Designing a nanobody against a bacterial acetyltransferase

The starting design is a 118-residue nanobody modelled against 2,3,4,5-tetrahydropyridine-2,6-dicarboxylate N-acetyltransferase. Its CDR1 and CDR2 loops rest mainly on target strands, while CDR3 reaches a helical stretch and nearby loops. All structures and outcomes here are computed, not measured.

Target sequence: MIRKFERYIPDIDKSCFVVDNAEVIGKVKLCKNVNIWFGAVLRGDVSNIYVGKGSNIQDNCTVHTGEKSPAEIGEYVTVGHNAVIHGAKIGDNSLIGMGSIILDNAEIGSESIIGAGSLVTKNKKIPSGVLCMGSPAKVIRKLTLEEKKSLRRSAEDYIERAKNYSEY

Starting binder: EVQLVESGGGLVQPGGSLTLSCAASGSGEILWFMAWYRQAPGKKRELVAGILDDGTPFYMDSVKGRFTISRDNAKNSVYLQMNSLRAEDTAVYYCAATTLRDLDYEYWGQGTLVTVSS

Predicted complex (target, then binder):
Amino acid sequence: MIRKFERYIPDIDKSCFVVDNAEVIGKVKLCKNVNIWFGAVLRGDVSNIYVGKGSNIQDNCTVHTGEKSPAEIGEYVTVGHNAVIHGAKIGDNSLIGMGSIILDNAEIGSESIIGAGSLVTKNKKIPSGVLCMGSPAKVIRKLTLEEKKSLRRSAEDYIERAKNYSEY
Amino acid sequence: EVQLVESGGGLVQPGGSLTLSCAASGSGEILWFMAWYRQAPGKKRELVAGILDDGTPFYMDSVKGRFTISRDNAKNSVYLQMNSLRAEDTAVYYCAATTLRDLDYEYWGQGTLVTVSS
């Protein structure tokens, strides 16, 4: 369901895939080829939610915000199943592993991996190009070129998967 | 398709040692990341240690210096050597793995029980 909140209507590019049982509410912008999967909730009733082109928000994810902590998801980002993005900034081509929680004013650098089940605490700044894991999350090492290529491939695969669902 | 089978759990006295093994099958590729998690009664499952395909290990502070993770890429197997075991290490230990081709998904084993008791 796509719903307004007060005078704010979600701004959704016509190329986006938004499944029927996802909830997209209020102050939300979805750029070209964004795909939002089953049971995801993007609730823009406090500050803004922005999702850059080619990004995916997978099954049962929650995106919400605080008054001084908008959510800003970059281009070609993968947000894995059941992740929580609360008022954080996610750099381009990064991957948020399933079940991870990213809290207010955290910043994830571009081309980075947050491993499954991780907790990135408020105000944490994760560099670009790293693998980060744990609760609380710690930088493990830099990513290889091949690992970085897999990040973009993940996002592109989801764009193609969304096309297949749309043809039903 | 990837299946993970843990072994090596059992009863051990405080200060003792135990080695856990996890064998993966059903993958045509080397698993990118392999890890051990544990879940004690009434607690959330927590990461214990992980190891990447290049052999880079990672340990949580609670086990650093006592546990050693290693892997055999030819067998797609991961091992956890647990030394200086304490009562608080009692848990079901789970093997987990991620492929580079499917970074947003994690495979899980059924678990093996470790009991540290006098």
């Amino acid at each position: 369901m796509i719903r307004k909140f007060e005078r704010y209507i979600p701004d959704i590019d016509k190329s986006c895939f938004v499944v029927d049982n996802a909830e997209v509410i209020g102050k939300v912008k979805l750029c070209k080829n964004v795909n939002i999967w089953f049971g995801a909730v993007l609730r823009g009733d406090v500050s803004n939610i922005y999702v850059g082109k080619g990004s995916n928000i997978q099954d049962n994810c929650t995106v919400h915000t605080g008054e001084k902590s908008p959510a800003e998801i970059g281009e070609y980002v993968t947000v894995g199943h059941n992740a929580v993005i609360h008022g954080a900034k996610i750099g381009d081509n990064s991957l948020i592993g399933m079940g991870s929680i990213i809290l207010d004013n955290a910043e994830i650098g571009s081309e980075s991996i947050i491993g499954a089940g991780s907790l990135v605490t408020k105000n944490k700044k994760i560099p670009s190009g790293v693998l980060c894991m744990g609760s609380p999350a710690k930088v493990i090492r830099k990513l290889t070129l091949e690992e970085k290529k897999s990040l973009r491939r993940s996002a592109e695969d989801y764009i193609e998967r969304a096309k297949n669902y749309s043809e039903y | 398709e990837v299946q993970l089978v843990e072994s090596g759990g059992g009863l051990v006295q405080p200060g003792g040692s135990l080695t856990l093994s996890c064998a993966a099958s059903g993958s045509g590729e080397i698993l990118w990341f392999m890890a051990w998690y544990r879940q004690a009664p009434g607690k959330k499952r927590e990461l214990v240690a992980g190891i990447l395909d290049d052999g880079t290990p990672f340990y949580m502070d609670s086990v650093k210096g006592r546990f050693t993770i290693s892997r055999d890429n030819a067998k797609n197997s991961v091992y956890l050597q647990m030394n200086s075991l304490r009562a608080e290490d009692t848990a079901v230990y789970y093997c987990a793995a991620t492929t580079l081709r499917d970074l947003d998904y994690e495979y899980w084993g059924q678990g093996t029980l470790v009991t540290v008791s006098s």

Numbering runs sequentially along each chain rather than by an antibody scheme. Each step makes replacements in the parent sequence, meaning the best binder so far.

1. Binder Thr56 in CDR2 only grazes target Ile140 and Arg141. Does p.Thr56Asp disrupt association with the target? Yes, predicted association is badly disrupted, and no reliable pose remains. A nearby arginine evidently does not guarantee that an acid will fit.

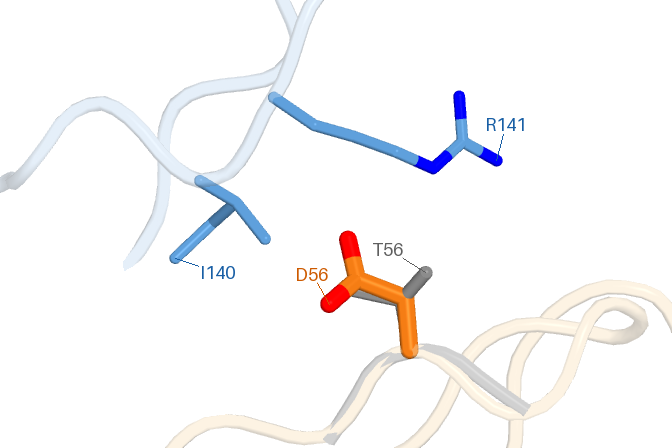
The p.Thr56Asp variant is overlaid on the parent pose, with the old side chain gray, the new one orange, and target Ile140 and Arg141 blue. Here and below, any dashes link polar atoms that lie close in one sampled model; the discussion ignores those that don't recur across predictions.

2. Binder Trp32 in CDR1 lies against target Ile113, Leu131 and Glu147, hydrogen-bonding to the last, while Leu103 in CDR3 meets target Leu95 and Ser150. Is p.Trp32Met with p.Leu103Glu positive, negative or null for predicted affinity? Strongly negative, most likely. The binder cannot be placed with confidence, and lost hydrophobic packing at either position could be responsible.

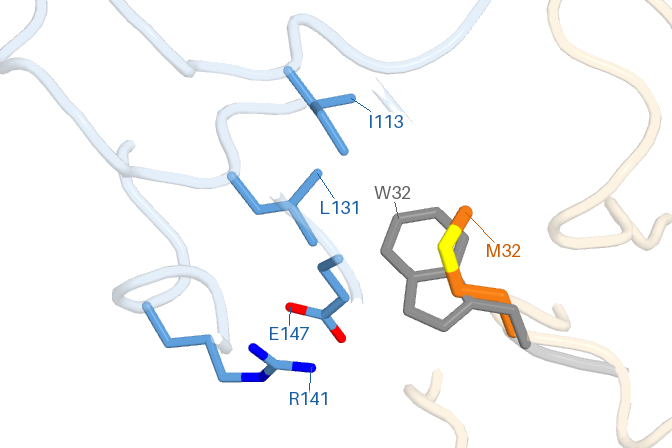
An overlay shows p.Trp32Met beside target Ile113, Leu131, Arg141 and Glu147.

3. Binder Phe33 in CDR1 rests on target Met133. Where does p.Phe33Gln land relative to the parent sequence? Far below it in the prediction, with no dependable pose. Aromatic rings pair well with methionine, and a polar amide is probably a poor substitute.

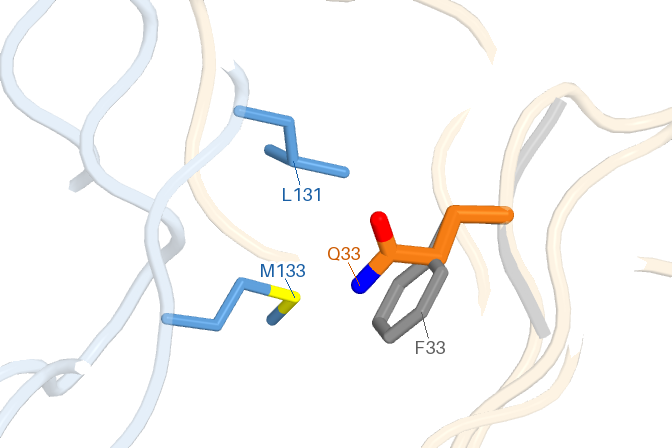
An overlay shows p.Phe33Gln near target Leu131 and Met133.

4. In CDR3, Leu100 contacts target Glu147 and Ser150, while binder Asp104 touches target Thr78 and hydrogen-bonds to Gln58 and Tyr158. Does p.Leu100Tyr with p.Asp104Glu disrupt association? Yes, severely, according to the model. No clear pose emerges; both side chains grow, so either might crowd the interface.

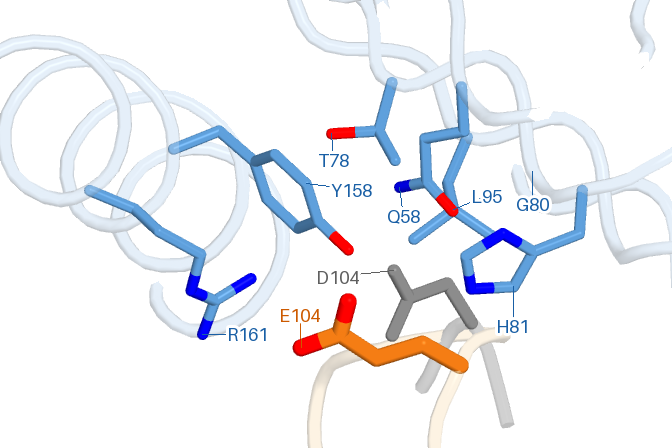
An overlay shows p.Asp104Glu among target residues including Gln58, Thr78 and Tyr158.

5. Binder Leu100 still sits against the target helix at Glu147 and Ser150. How does p.Leu100Tyr alone rate for predicted affinity? Strongly negative, most likely. It unsettles the pose even with Asp104 intact, perhaps because the ring is too bulky here.

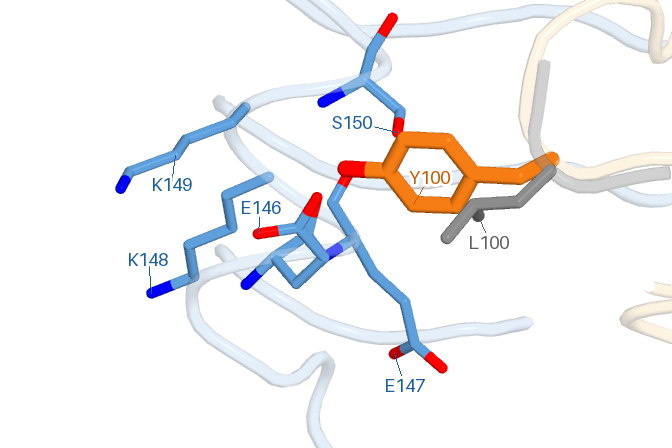
An overlay shows p.Leu100Tyr beside target Glu146 through Ser150.

6. In CDR2, Leu52 leans on target Leu131 and Arg141, and binder Asp53 lies near the like charge of target Glu147. Where does p.Leu52Thr with p.Asp53Asn land? On par in the prediction, so the parent sequence stays. Thr52 gives up Leu131 but hydrogen-bonds to Arg141, Asn53 skims Arg141 and Glu147, and CDR3 adds packing against target Glu146, Leu151 and Tyr158. Gains and losses may cancel.

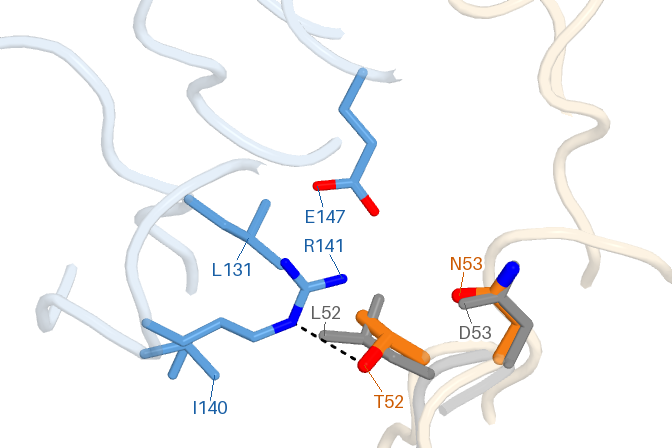
The replacements p.Leu52Thr and p.Asp53Asn appear with target Leu131, Ile140, Arg141 and Glu147.

7. Binder Leu103 nestles against target Leu95 and Ser150. Does p.Leu103Thr disrupt association? Yes, modelled association suffers greatly, and the placement becomes uncertain. Threonine is probably too short and polar to cover the same surface.

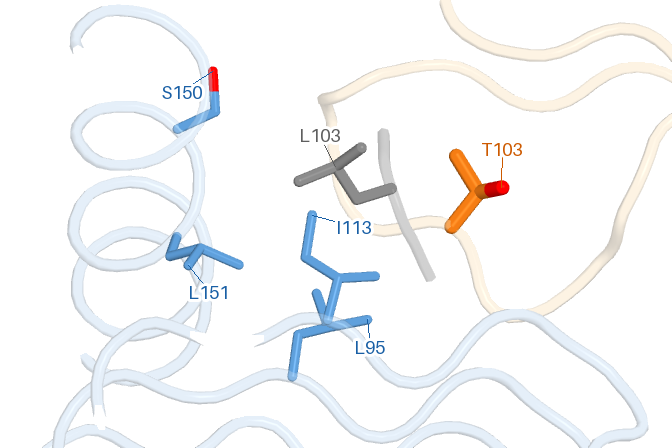
An overlay shows p.Leu103Thr near target Leu95, Ile113, Ser150 and Leu151.

8. Binder Asp54 forms a salt bridge with target Arg141, and binder Leu103 touches target Leu95 and Ser150. Is p.Asp54Trp with p.Leu103Ser positive, negative or null for computed affinity? Very negative, most likely, with no trustworthy pose. Shortening Leu103 echoes step 7, though losing the salt bridge may also matter.

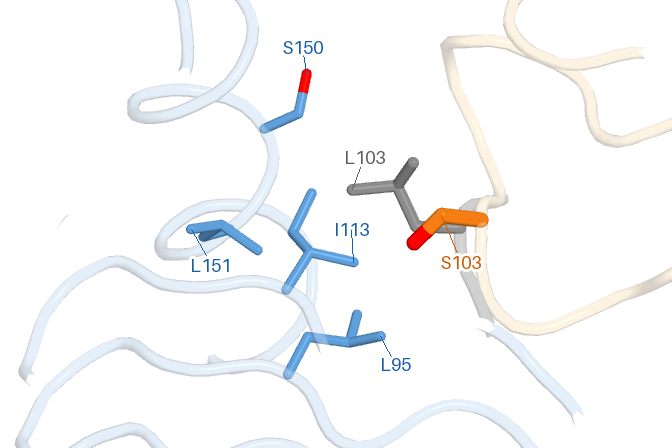
An overlay shows p.Leu103Ser near target Leu95, Ile113, Ser150 and Leu151.

9. Binder Asp54 pairs with target Arg141, while binder Thr56 brushes that arginine and Ile140. Where does p.Asp54Gln with p.Thr56Lys land? Far below the parent sequence, the model predicts, and no settled pose results. Removing an acid and adding a base beside arginine plausibly turns attraction into repulsion.

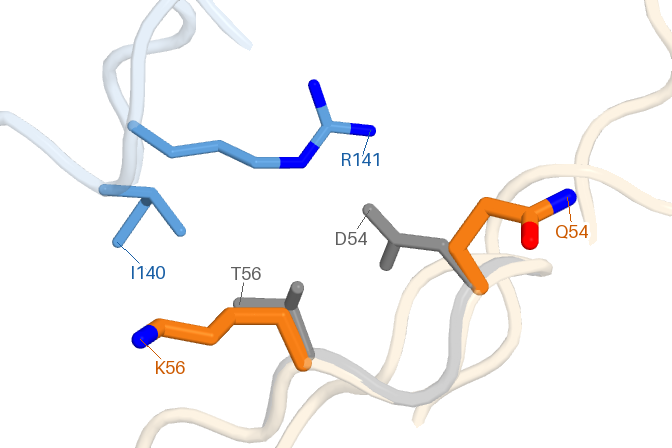
An overlay shows p.Asp54Gln and p.Thr56Lys beside target Ile140 and Arg141.

10. Binder Leu100 meets target Glu147 and Ser150, and binder Tyr105 just reaches target Met98. Does p.Leu100Asn with p.Tyr105Asn disrupt association? Yes, the predicted disruption is large, leaving the pose unresolved. CDR3 may lose too much nonpolar surface, although the two effects cannot be separated.

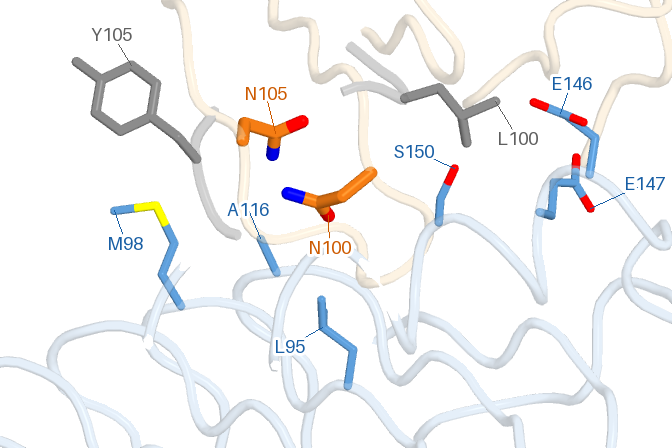
An overlay shows p.Leu100Asn and p.Tyr105Asn with target residues including Met98, Glu147 and Ser150.

11. Binder Trp32 covers target Ile113 and Leu131 and hydrogen-bonds to Glu147. How does p.Trp32Glu rate for expected affinity? Sharply negative, most likely, without a convincing pose. Glutamate would leave the hydrophobic patch poorly covered and could repel Glu147.

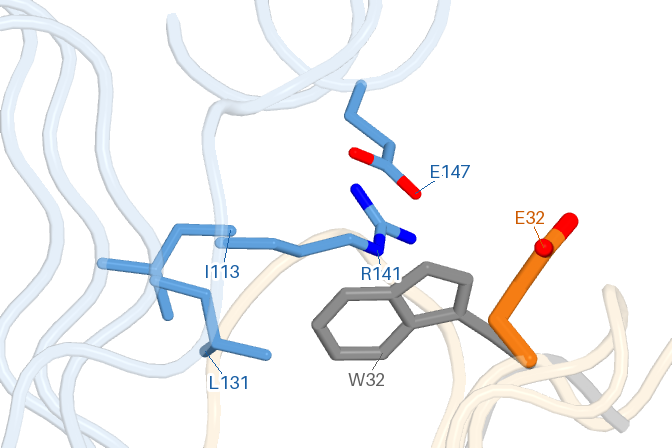
An overlay shows p.Trp32Glu beside target Ile113, Leu131, Arg141 and Glu147.

12. Binder Asp53 sits close to another acid, target Glu147. Where does p.Asp53Ile land relative to the parent sequence? Far below it in the model, with no reliable placement. The contacts do not explain this, but since asparagine is tolerated in step 6, the loop may need a small polar residue.

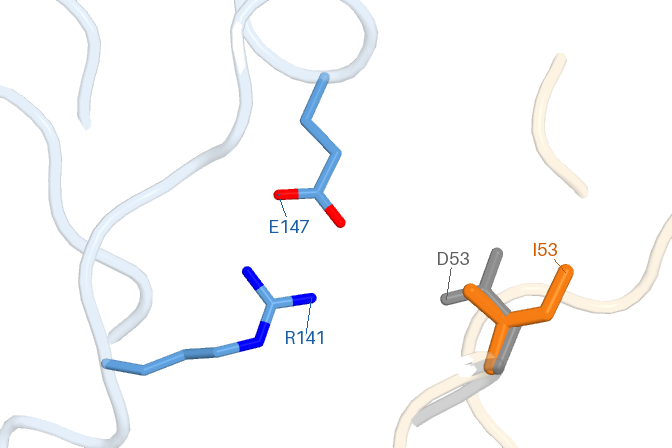
An overlay shows p.Asp53Ile near target Arg141 and Glu147.

13. Binder Pro57 in CDR2 makes no lasting contact with the target. Does p.Pro57Thr disrupt association? No, predicted association is promoted, and this variant becomes the parent sequence. Thr57 also lacks a steady contact, and binder Phe58 loses its packing against target Lys138. The contacts offer no explanation, though removing proline might let the backbone settle more comfortably.

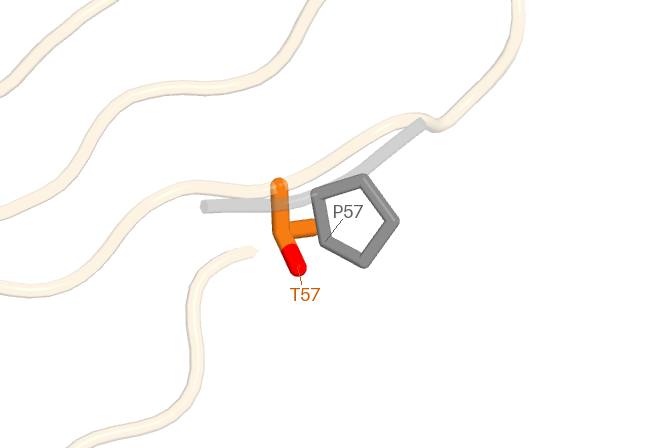
The replacement p.Pro57Thr appears with no target residue near enough to draw.

14. Binder Leu100 now lies along target Glu146, Glu147 and Ser150. Is p.Leu100His positive, negative or null for predicted affinity? Strongly negative, most likely, and the pose is again uncertain. Taken with the tyrosine and asparagine variants, this suggests that the helix surface suits an aliphatic side chain.

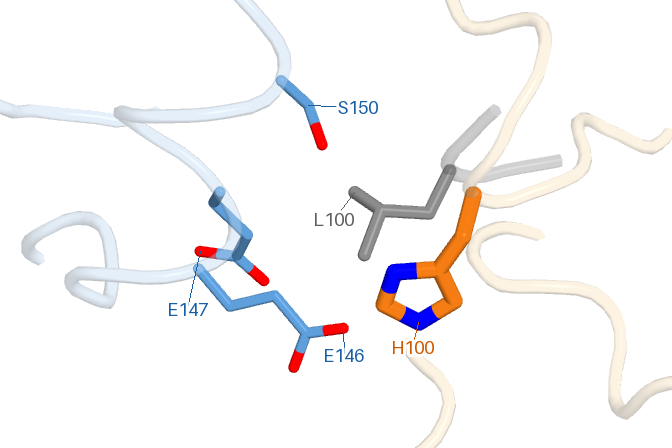
An overlay shows p.Leu100His beside target Glu146, Glu147 and Ser150.

15. In this parent sequence, binder Leu103 rests on target Ser150. Where does p.Leu103Gln land? Below it in the prediction, so leucine stays. Gln103 meets target Leu95 instead, binder Asp104 gains contact with Leu95 but loses its hydrogen bond to target Tyr158, and binder Glu106 reaches target Ala116. Longer than serine or threonine and lacking glutamate's charge, glutamine may partly imitate leucine.

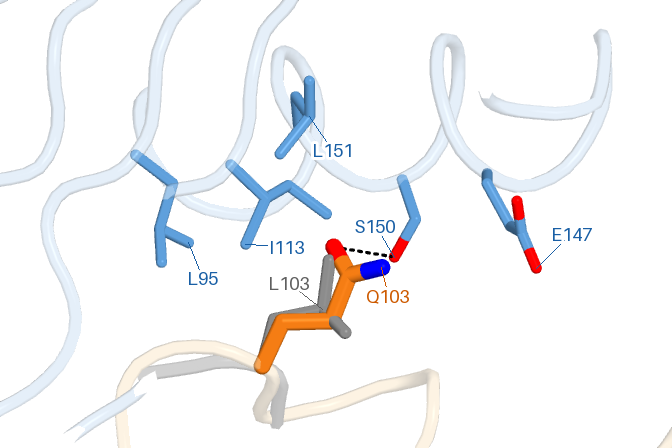
The replacement p.Leu103Gln appears with target Leu95, Ile113, Glu147, Ser150 and Leu151.

16. Binder Asp104 hydrogen-bonds to target Gln58 and Tyr158 and touches Thr78, while binder Glu106 grazes target Met98 and Ala116. Does p.Asp104Pro with p.Glu106Met disrupt association? No, modelled association is promoted, and both replacements are carried forward. Pro104 fits against target Gln58, Thr78, Gly80 and Leu95, and Met106 against target Met98 and Ala116. Binder Tyr105 also settles onto Met98, while binder Leu103 leaves target Ser150. Broader nonpolar packing probably outweighs the lost hydrogen bonds, though neither replacement can be credited alone.

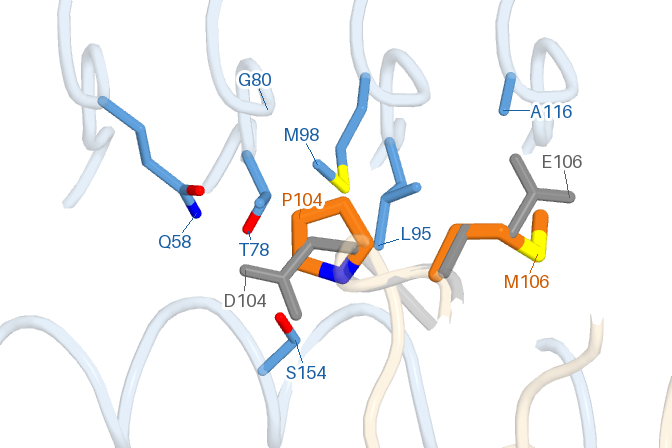
The replacements p.Asp104Pro and p.Glu106Met appear with target residues including Gln58, Thr78, Leu95, Met98 and Ala116.

17. Binder Gly28 in CDR1 has no persistent target contact, whereas Phe58 in CDR2 lies on target Met133, Gly134, Lys138 and Ile140. How does p.Gly28Thr with p.Phe58Tyr rate for predicted affinity? Positive, most likely, and both are kept. Thr28 gains no steady contact, Tyr58 retains the ring's partners, and binder Tyr59 adds a backbone hydrogen bond to target Lys138. CDR2 may sit more snugly, but either replacement could be responsible.

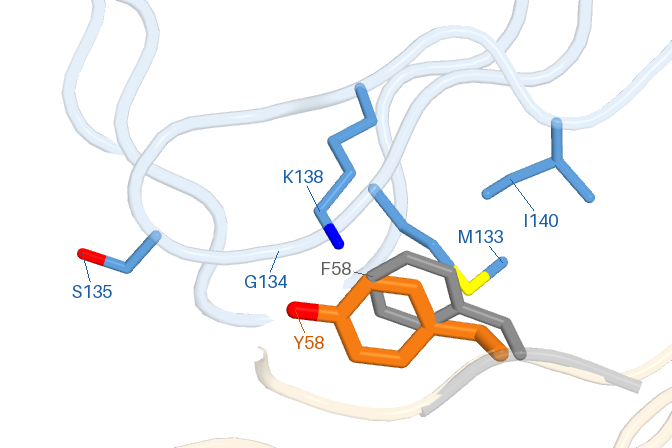
The replacement p.Phe58Tyr appears with target Met133, Gly134, Ser135, Lys138 and Ile140.

The best design overall carries p.Gly28Thr, p.Pro57Thr, p.Phe58Tyr, p.Asp104Pro and p.Glu106Met. It is predicted to be far better than the start, with a confidently modelled interface.

Final binder: EVQLVESGGGLVQPGGSLTLSCAASGSTEILWFMAWYRQAPGKKRELVAGILDDGTTYYMDSVKGRFTISRDNAKNSVYLQMNSLRAEDTAVYYCAATTLRDLPYMYWGQGTLVTVSS

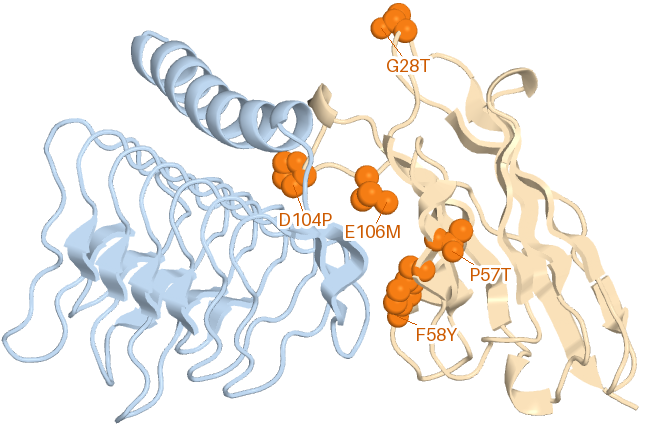
The whole final complex shows the target in pale blue, the binder in pale orange, and side chains that differ from the start as orange spheres.

The predictions favor a binder that covers this target's hydrophobic strand residues with aromatic rings: Trp32 on target Ile113 and Leu131, Phe33 on target Met133, and Tyr58 on target Met133 and Ile140. In CDR3 they favor Leu100 against the helix, Leu103 and Pro104 around target Leu95, and Tyr105 and Met106 at target Met98. Threonine is preferred to proline at binder position 57.

Binder Asp54 and Asp61 keep salt bridges to target Arg141 and Lys138 respectively, although neither is tested alone, and binder position 53 appears to suit a small polar side chain. The predictions argue against polar substitutes for the binder's Trp32, Phe33 or Leu103, against rings at position 100, and against charge at position 56, where the evidence is clearest for aspartate.